Target, the Fic protein (filamentation induced by cAMP) from Actinomycetota, possibly a single domain of it: MSGLPLADFLLIAEAVIGVDSARLERLPGIARAESALAAPNAGFGDVELYPELHKKAAILCSRIVRNHPLPDGNKRVGYVCMIEFIRRNGAVGARREP

Starting binder, a nanobody numbered sequentially along its chain: QVQLQESGGGLVQAGGSLRLSCTASGRTSIIKIVGWFRQAPGKEREFVATVEWSGGSTDYADSVKGRFTISRDNAKNTVYLQMNSLKPEDTAVYYCAASRLYTSGMEFLYSYWGQGTQVTVSS

A model of the two together, with the target as the first chain:
Amino acid sequence: MSGLPLADFLLIAEAVIGVDSARLERLPGIARAESALAAPNAGFGDVELYPELHKKAAILCSRIVRNHPLPDGNKRVGYVCMIEFIRRNGAVGARREP
Amino acid sequence: QVQLQESGGGLVQAGGSLRLSCTASGRTSIIKIVGWFRQAPGKEREFVATVEWSGGSTDYADSVKGRFTISRDNAKNTVYLQMNSLKPEDTAVYYCAASRLYTSGMEFLYSYWGQGTQVTVSS
């Protein structure tokens, strides 16, 4: 399953809190966002800690909220990121159907 | 920094066809996906179709599958919505929108919007 890129996180955050994504990228908390975005695909070799889609999405949201990478809107951004993560990974087969 | 202009709307009888166009100008290199949304009077705006700017992958709302086709002309920075077998329920203002990220269905993630074009389908 594909993770959510930092660029997409920043564009989602821009849409939610109204601050330009270039400004958001320069925040001191941005490393905490990168950490949260990596969490759904964490594992050891071929073994994933969170193999199920909805568990991955919940971990993504939880880590965005817990890590608090933004000065405001972390709950809303976490929720939107979770929804987009599910859509991209749950809908991939339907979008690629011949 | 992206401007979108729709054209091709109008009045058509049920069962007819229309082709909408959306021409993008400005910094089109930042576009990842283009979508069509529509809003009927008194209703919330709804997703219709999307096409990925570079790859051409498409997606459709269930209500239009098999009747509408979205496409892109690489040379003209233009996205088309071919609407066939039109029904009165398709009456709405149709908006072209562009996003800097790959998405569909969540209109607030679309940063650039056209002004809309009216489609009216008479019974």
């Amino acid at each position: 399953m594909s993770g959510l890129p930092l660029a997409d996180f920043l564009l989602i955050a821009e849409a939610v809190i109204g601050v330009d994504s270039a400004r958001l990228e320069r925040l001191p908390g941005i490393a905490r966002a990168e950490s949260a975005l990596a969490a759904p695909n964490a594992g050891f070799g071929d073994v994933e800690l969170y193999p199920e889609l909805h568990k991955k999405a919940a971990i993504l949201c939880s880590r965005i909220v817990r890590n608090h990478p933004l000065p405001d809107g972390n709950k809303r951004v976490g929720y939107v990121c979770m929804i987009e993560f599910i859509r991209r990974n749950g809908a991939v087969g339907a979008r690629r159907e011949p | 920094q992206v401007q979108l202009q729709e054209s091709g709307g109008g009045l058509v009888q049920a069962g007819g066809s229309l082709r909408l166009s959306c021409t993008a100008s400005g910094r089109t290199s930042i576009i990842k996906i283009v979508g069509w949304f529509r809003q009927a009077p008194g209703k919330e705006r709804e997703f219709v179709a999307t096409v990925e700017w570079s790859g051409g992958s498409t997606d459709y709302a269930d209500s239009v599958k098999g009747r509408f086709t979205i496409s892109r002309d690489n040379a003209k920075n233009t996205v088309y919505l071919q609407m066939n077998s039109l029904k009165p329920e398709d009456t709405a203002v149709y908006y072209c929108a562009a996003s800097r990220l790959y998405t569909s269905g969540m209109e607030f993630l679309y940063s650039y919007w056209g002004q809309g074009t009216q489609v009216t389908v008479s019974s």

The site lay on the target's helices, where nonpolar Leu11, Ile12, Ala15, Val16, Val80 and Ile83 were accompanied by charged Asp8, Glu84, Arg87 and Arg88. The starting nanobody met it mainly through CDR3, using residues 100 to 103, Met106, Phe108 and Leu109. All structures and outcomes here were predicted by computer, and real binding may differ.

Each design was made from, and compared with, the best one so far, called the parent. Edits always refer to the binder.

## Design 1: Leu101Phe and Phe108Gln

With Leu101Phe and Phe108Gln in CDR3, the binder was predicted to bind the target better. Leu101 had rested on the target's Asp8 and Leu11, and the broader phenyl ring also reached Ile12 and Glu84. Gln108 kept the old contact with target Ala15 but gave up Val80.

The binder also shifted: its Arg100 swapped a salt bridge with target Glu14 for one with Asp8, and its Glu52 paired with target Arg87. Neither edit could be credited alone. This design became the parent.

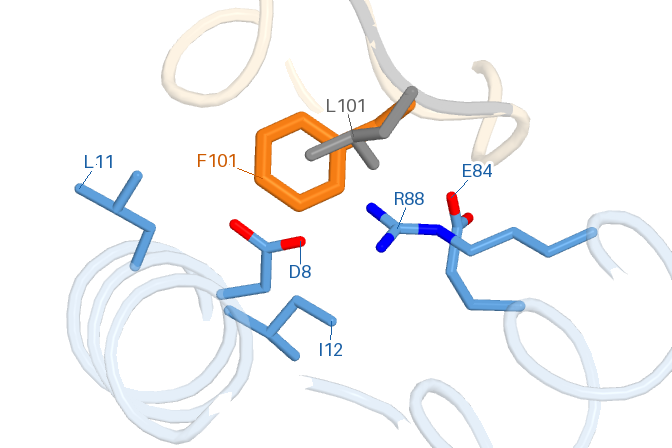
Leu101Phe near target Asp8, Leu11, Ile12 and Glu84, with the old binder laid onto the new pose, the old side chain gray, the new one orange and target residues blue. These views use one predicted model apiece and draw its polar contacts as dashes; the description keeps to bonds found in a majority of the models.

## Design 2: Arg100Tyr and Phe101Met

Against the parent, Arg100Tyr with Phe101Met likely lost heavily on predicted binding. No reliable placement on the target emerged. Tyrosine lacked the charge that had paired Arg100 with target Asp8, and methionine put a flexible chain where a rigid ring had been. Either change could have been responsible.

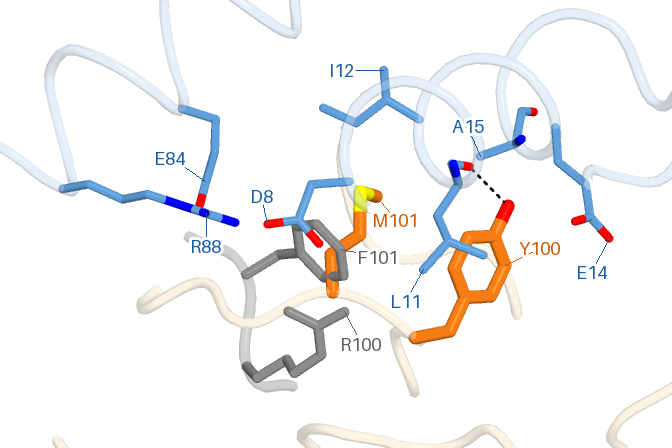
Arg100Tyr and Phe101Met near target Asp8, Leu11, Ile12 and Glu84.

## Design 3: Phe101Pro and Tyr102Ala

Phe101Pro and Tyr102Ala came next, and modelled binding deteriorated sharply. The binder's position was again uncertain. Tyr102 had lain against the target's Glu84, Arg87 and Arg88, with a backbone hydrogen bond to Glu84. Removing both neighboring rings probably stripped away much of the contact surface, and proline may also have distorted the loop.

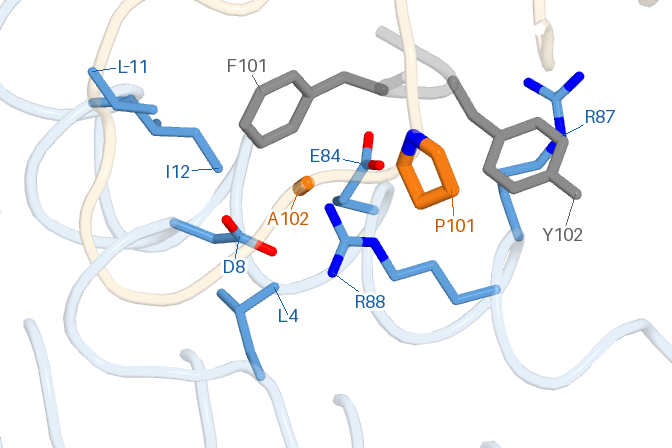
Phe101Pro and Tyr102Ala laid onto the parent's pose, near target Leu11, Ile12, Glu84, Arg87 and Arg88.

## Design 4: Phe101Leu and Met106Gly

Under Phe101Leu and Met106Gly, predicted binding was impaired. Leucine touched the same target residues as the ring had, but glycine lost the hold of Met106 on target Ala15 and Val16. The binder moved, and its Leu109 left target Ile12. Thinner nonpolar packing was a plausible cause, though the edits were not separated.

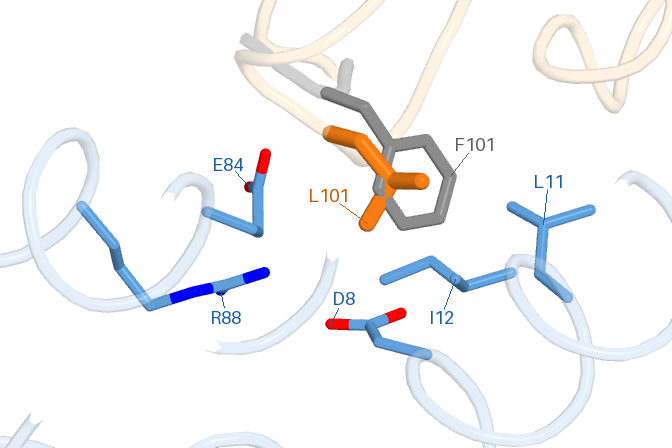
Phe101Leu near target Asp8, Leu11, Ile12 and Glu84.

## Design 5: Phe101Leu and Thr103Ala

Once Phe101Leu and Thr103Ala were introduced, the nanobody was expected to be a weaker binder. Thr103 had hydrogen-bonded to target Glu84 through both backbone and side chain, and alanine, having no hydroxyl, kept only the backbone bond. Leucine retained the ring's partners, but the salt bridge from binder Arg100 to target Asp8 disappeared. Both polar losses may have contributed.

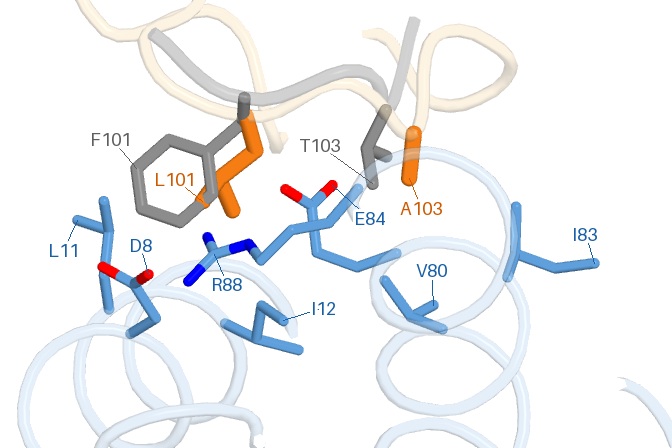
Phe101Leu and Thr103Ala near target Leu11, Ile12, Val80 and Glu84.

## Design 6: Glu52Val and Phe101Leu

With Glu52Val in CDR2 and Phe101Leu, the binder was predicted to bind about equally well. Valine gave up the salt bridge to target Arg87, and leucine lost touch with target Leu11 as the binder shifted. The contacts did not explain why these losses were tolerated. The parent was kept.

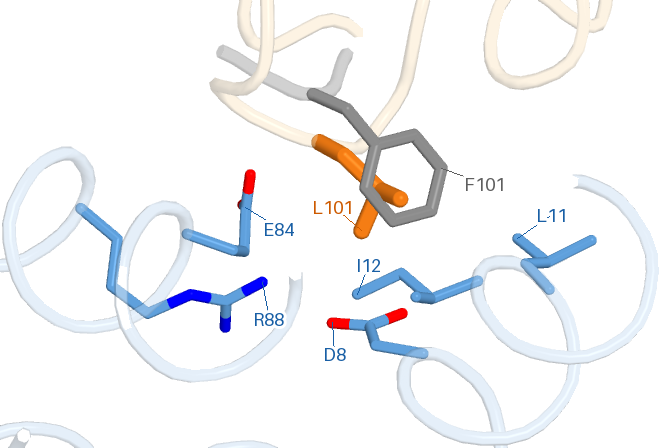
Phe101Leu near target Asp8, Leu11, Ile12 and Glu84.

## Design 7: Ile31Val and Glu52Asp

Against the parent, Ile31Val with Glu52Asp likely won on predicted binding. Residue 31, in CDR1, had no stable contact with the target before or after. Asp52 kept the salt bridge to target Arg87 on a shorter side chain, which may have given up less freedom on pairing. An indirect effect of Val31 was also possible. Both edits were carried forward.

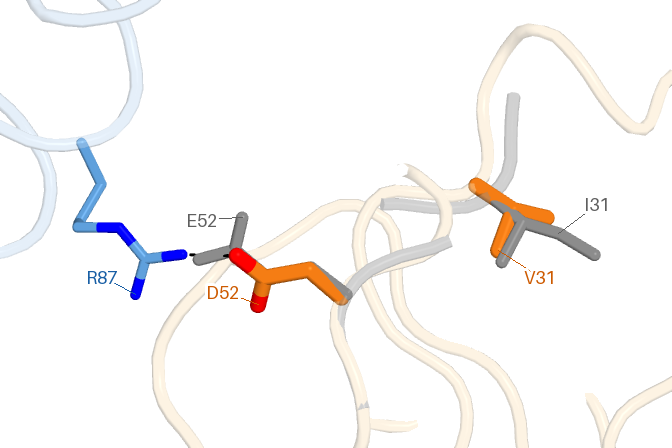
Ile31Val and Glu52Asp, shown with target Arg87.

## Design 8: Phe101Leu

Phe101Leu was made alone, and computed binding deteriorated greatly. Leucine still lay against target Asp8, Leu11 and Ile12, but it no longer reached Glu84 and the binder shifted. This isolated the value of phenylalanine in this parent. Its broad, flat ring probably filled the space between these residues more fully than a small branched chain.

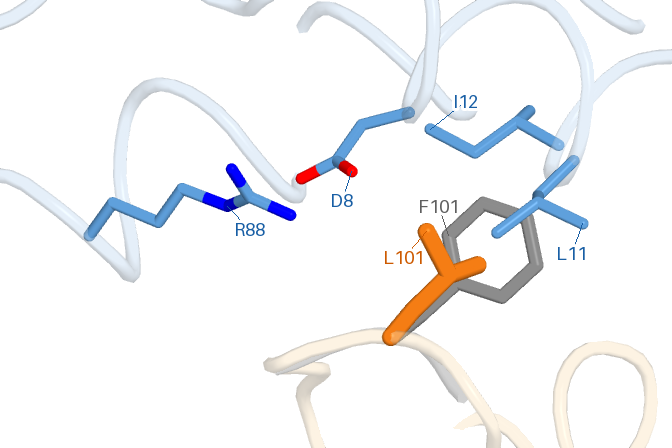
Phe101Leu near target Asp8, Leu11 and Ile12, with the old binder laid onto the new pose.

## Design 9: Ser57Asn and Phe101Leu

Under Ser57Asn and Phe101Leu, predicted binding was severely impaired. In CDR2, Ser57 had only grazed target Arg87, and asparagine brushed both Arg87 and Arg95. Leucine kept all the ring's partners, so the contacts offered little explanation. Design 8 suggested that losing the ring was enough.

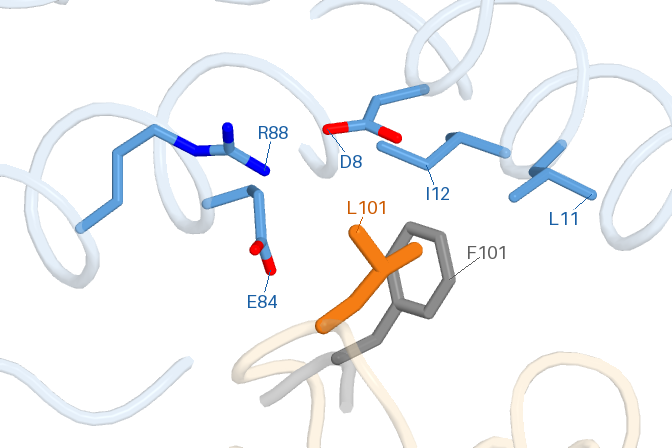
Phe101Leu near target Asp8, Leu11, Ile12 and Glu84.

## Design 10: Asp52Phe and Leu109Ile

Once Asp52Phe and Leu109Ile were introduced, the nanobody was expected to be a far weaker binder. Phe52 lay against target Arg87 but could not form a salt bridge. Leu109 had covered target Leu11, Ile12 and Ala15, whereas isoleucine, which branches nearer the backbone, met Val80 instead. The binder moved and its Arg100 lost target Asp8. Either new shape could have dislodged it.

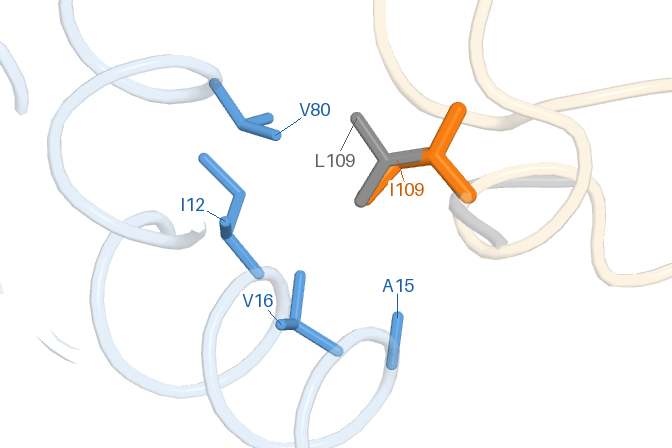
Leu109Ile near target Ile12, Ala15, Val16 and Val80, with the old binder laid onto the new pose.

## Design 11: Thr103Gln

With Thr103Gln alone, the binder was predicted to bind better. Glutamine lost the backbone hydrogen bond to target Glu84, kept a side-chain bond to it, and gained packing against target Val80. Its longer chain probably let it lie along nonpolar surface while still offering an amide to the carboxylate. This design became the parent.

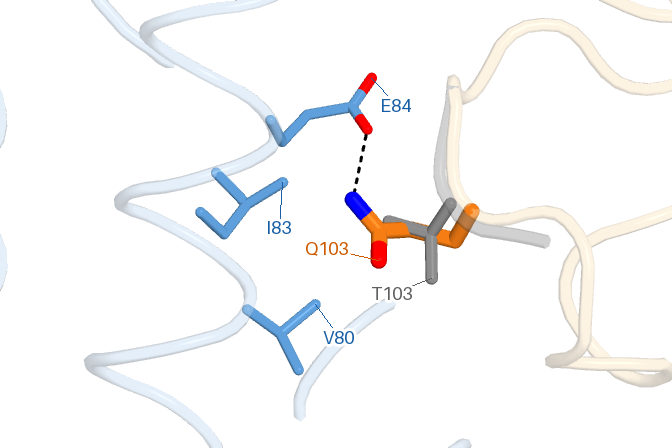
Thr103Gln near target Val80, Ile83 and Glu84.

## Design 12: Asp52Glu and Gln108Phe

Against the parent, Asp52Glu with Gln108Phe likely lost by a wide margin in predicted binding. No dependable complex emerged. Asp52 had paired with target Arg87, and Gln108 had rested on target Ala15. Both edits restored starting residues, which may have been too large for the interface as it now stood, but their effects could not be separated.

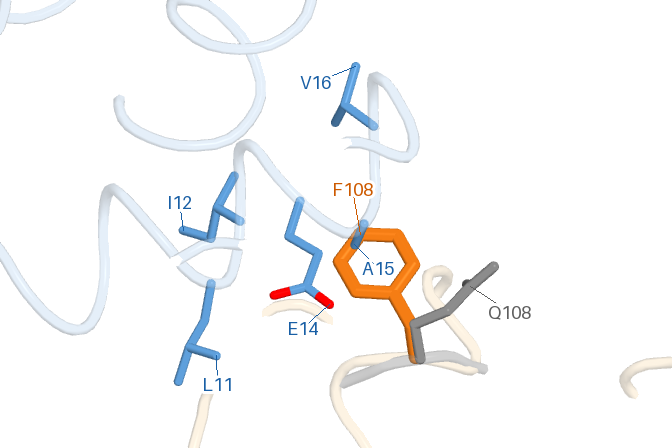
Gln108Phe laid onto the parent's pose, near target Leu11, Glu14, Ala15 and Val16.

## Design 13: Asp52Glu and Phe101Leu

Asp52Glu was then paired with Phe101Leu, and modelled binding deteriorated steeply. Glutamate kept the salt bridge to target Arg87, and leucine touched the same residues as phenylalanine. The contacts therefore did not account for the result, although it agreed with the cost of removing the ring in design 8.

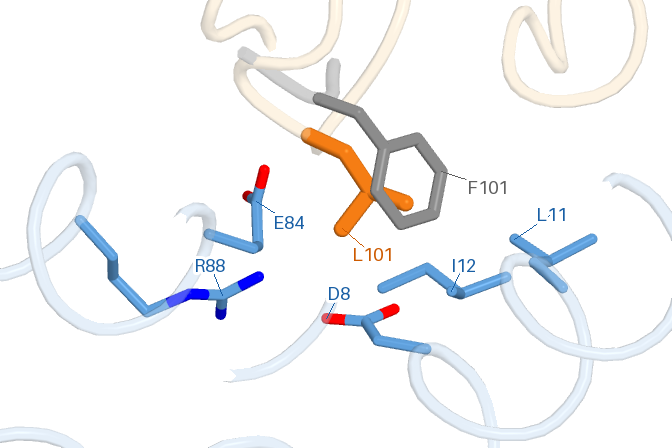
Phe101Leu near target Asp8, Leu11, Ile12 and Glu84.

## Design 14: Gln103Thr and Gln108Ala

Under Gln103Thr and Gln108Ala, predicted binding was impaired. Threonine touched target Val80 and hydrogen-bonded to Glu84, regaining the backbone bond too, while alanine still met target Ala15. No lost contact explained the decline. Since threonine could also reach Val80, any advantage of glutamine presumably lay in how well it fitted there.

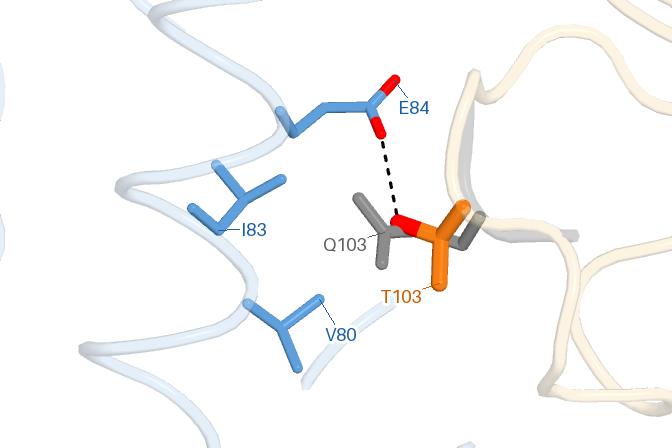
Gln103Thr near target Val80, Ile83 and Glu84.

## Design 15: Ser104Pro

Once Ser104Pro was introduced, the nanobody was expected to be neither a tighter nor a weaker binder. Neither residue made a lasting contact with the target, and this stretch of CDR3 apparently tolerated proline's restricted backbone. The edit was not carried forward.

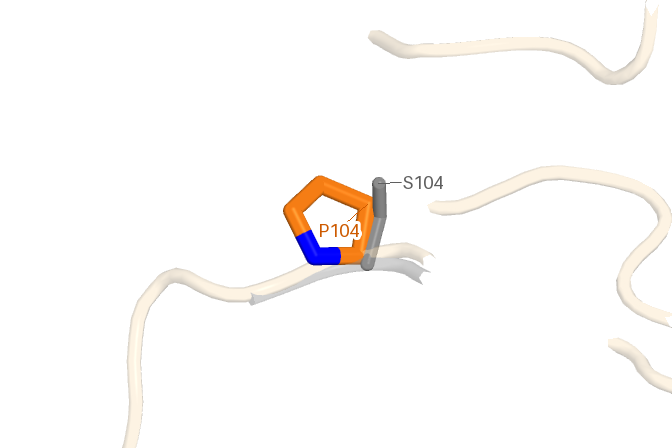
Ser104Pro, with no target residue close enough to be drawn.

## Design 16: Gln103Thr and Ser104Pro

With Gln103Thr and Ser104Pro together, the binder was predicted to bind far worse. Threonine still bonded to target Glu84 but lay against Ile83 instead of Val80, and proline skimmed Arg87. Binder Asp59 gained a salt bridge to Arg87, yet Arg100 lost target Asp8, and both Met106 and Gln108 left target Ala15. Proline alone had been neutral, which pointed to the threonine or to the pair straining the loop. The parent stayed.

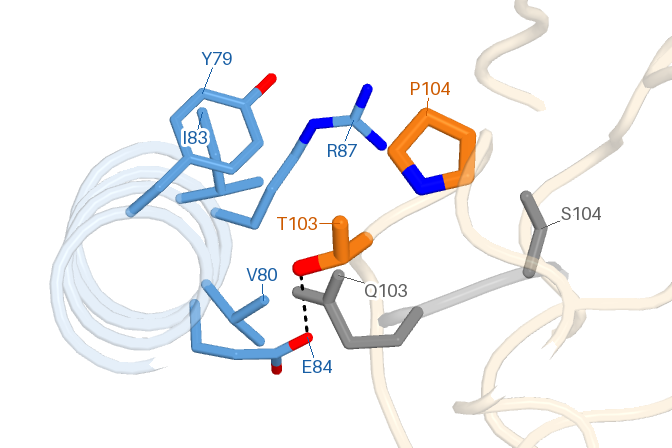
Gln103Thr and Ser104Pro near target Val80, Ile83, Glu84 and Arg87.

## Design 17: Tyr102Ala and Gln108Asn

Against the parent, Tyr102Ala with Gln108Asn likely lost badly on predicted binding. The binder could not be placed with confidence. Alanine removed the ring that had covered target Glu84, Arg87 and Arg88, and asparagine shortened the side chain that met target Ala15. The resemblance to design 3 implicated the tyrosine, although it was never changed alone.

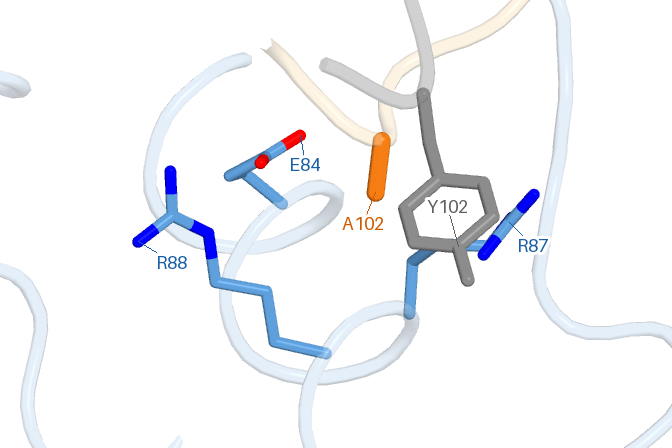
Tyr102Ala near target Glu84, Arg87 and Arg88.

## What the predictions favored

The best was design 11, carrying Ile31Val, Glu52Asp, Leu101Phe, Thr103Gln and Phe108Gln. Its interface was modelled with confidence, and it was predicted to bind far better than the start.

Final sequence: QVQLQESGGGLVQAGGSLRLSCTASGRTSIVKIVGWFRQAPGKEREFVATVDWSGGSTDYADSVKGRFTISRDNAKNTVYLQMNSLKPEDTAVYYCAASRFYQSGMEQLYSYWGQGTQVTVSS

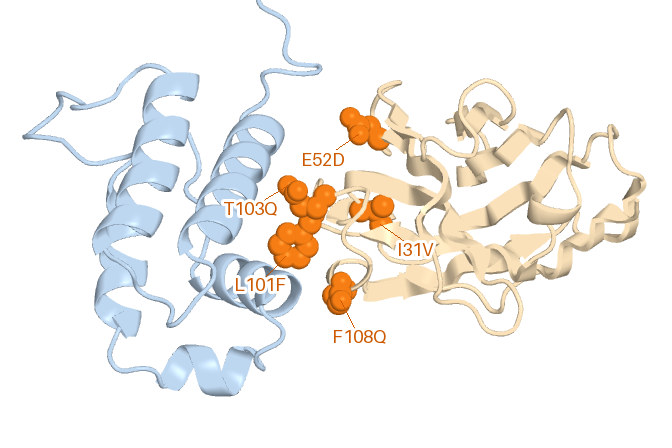
The whole final complex, with the target pale blue, the binder pale orange and side chains that differ from the start as orange spheres.

The predictions favored a CDR3 built around two aromatic rings: Phe101 across target Asp8, Leu11, Ile12 and Glu84, and Tyr102 against Glu84, Arg87 and Arg88. Beside them, Gln103 supplied a long polar side chain that bonded to Glu84 and lay on Val80. The evidence was firmest for positions 101 and 103, where single edits were tested.

Paired edits suggested keeping nonpolar Met106 and Leu109 over the target's Leu11, Ile12, Ala15 and Val80, with Gln108 next to Ala15. The favored design also matched charges, with binder Arg100 facing target Asp8 and a short acid at position 52 facing target Arg87, although one design shed the latter bridge without a net cost.

The changes to avoid, on these predictions, were shrinking either ring and shortening Gln103. With less certainty, the same held for removing the charge at position 100, trimming Met106, replacing Leu109 with isoleucine, or placing a bulky ring at 52 or 108.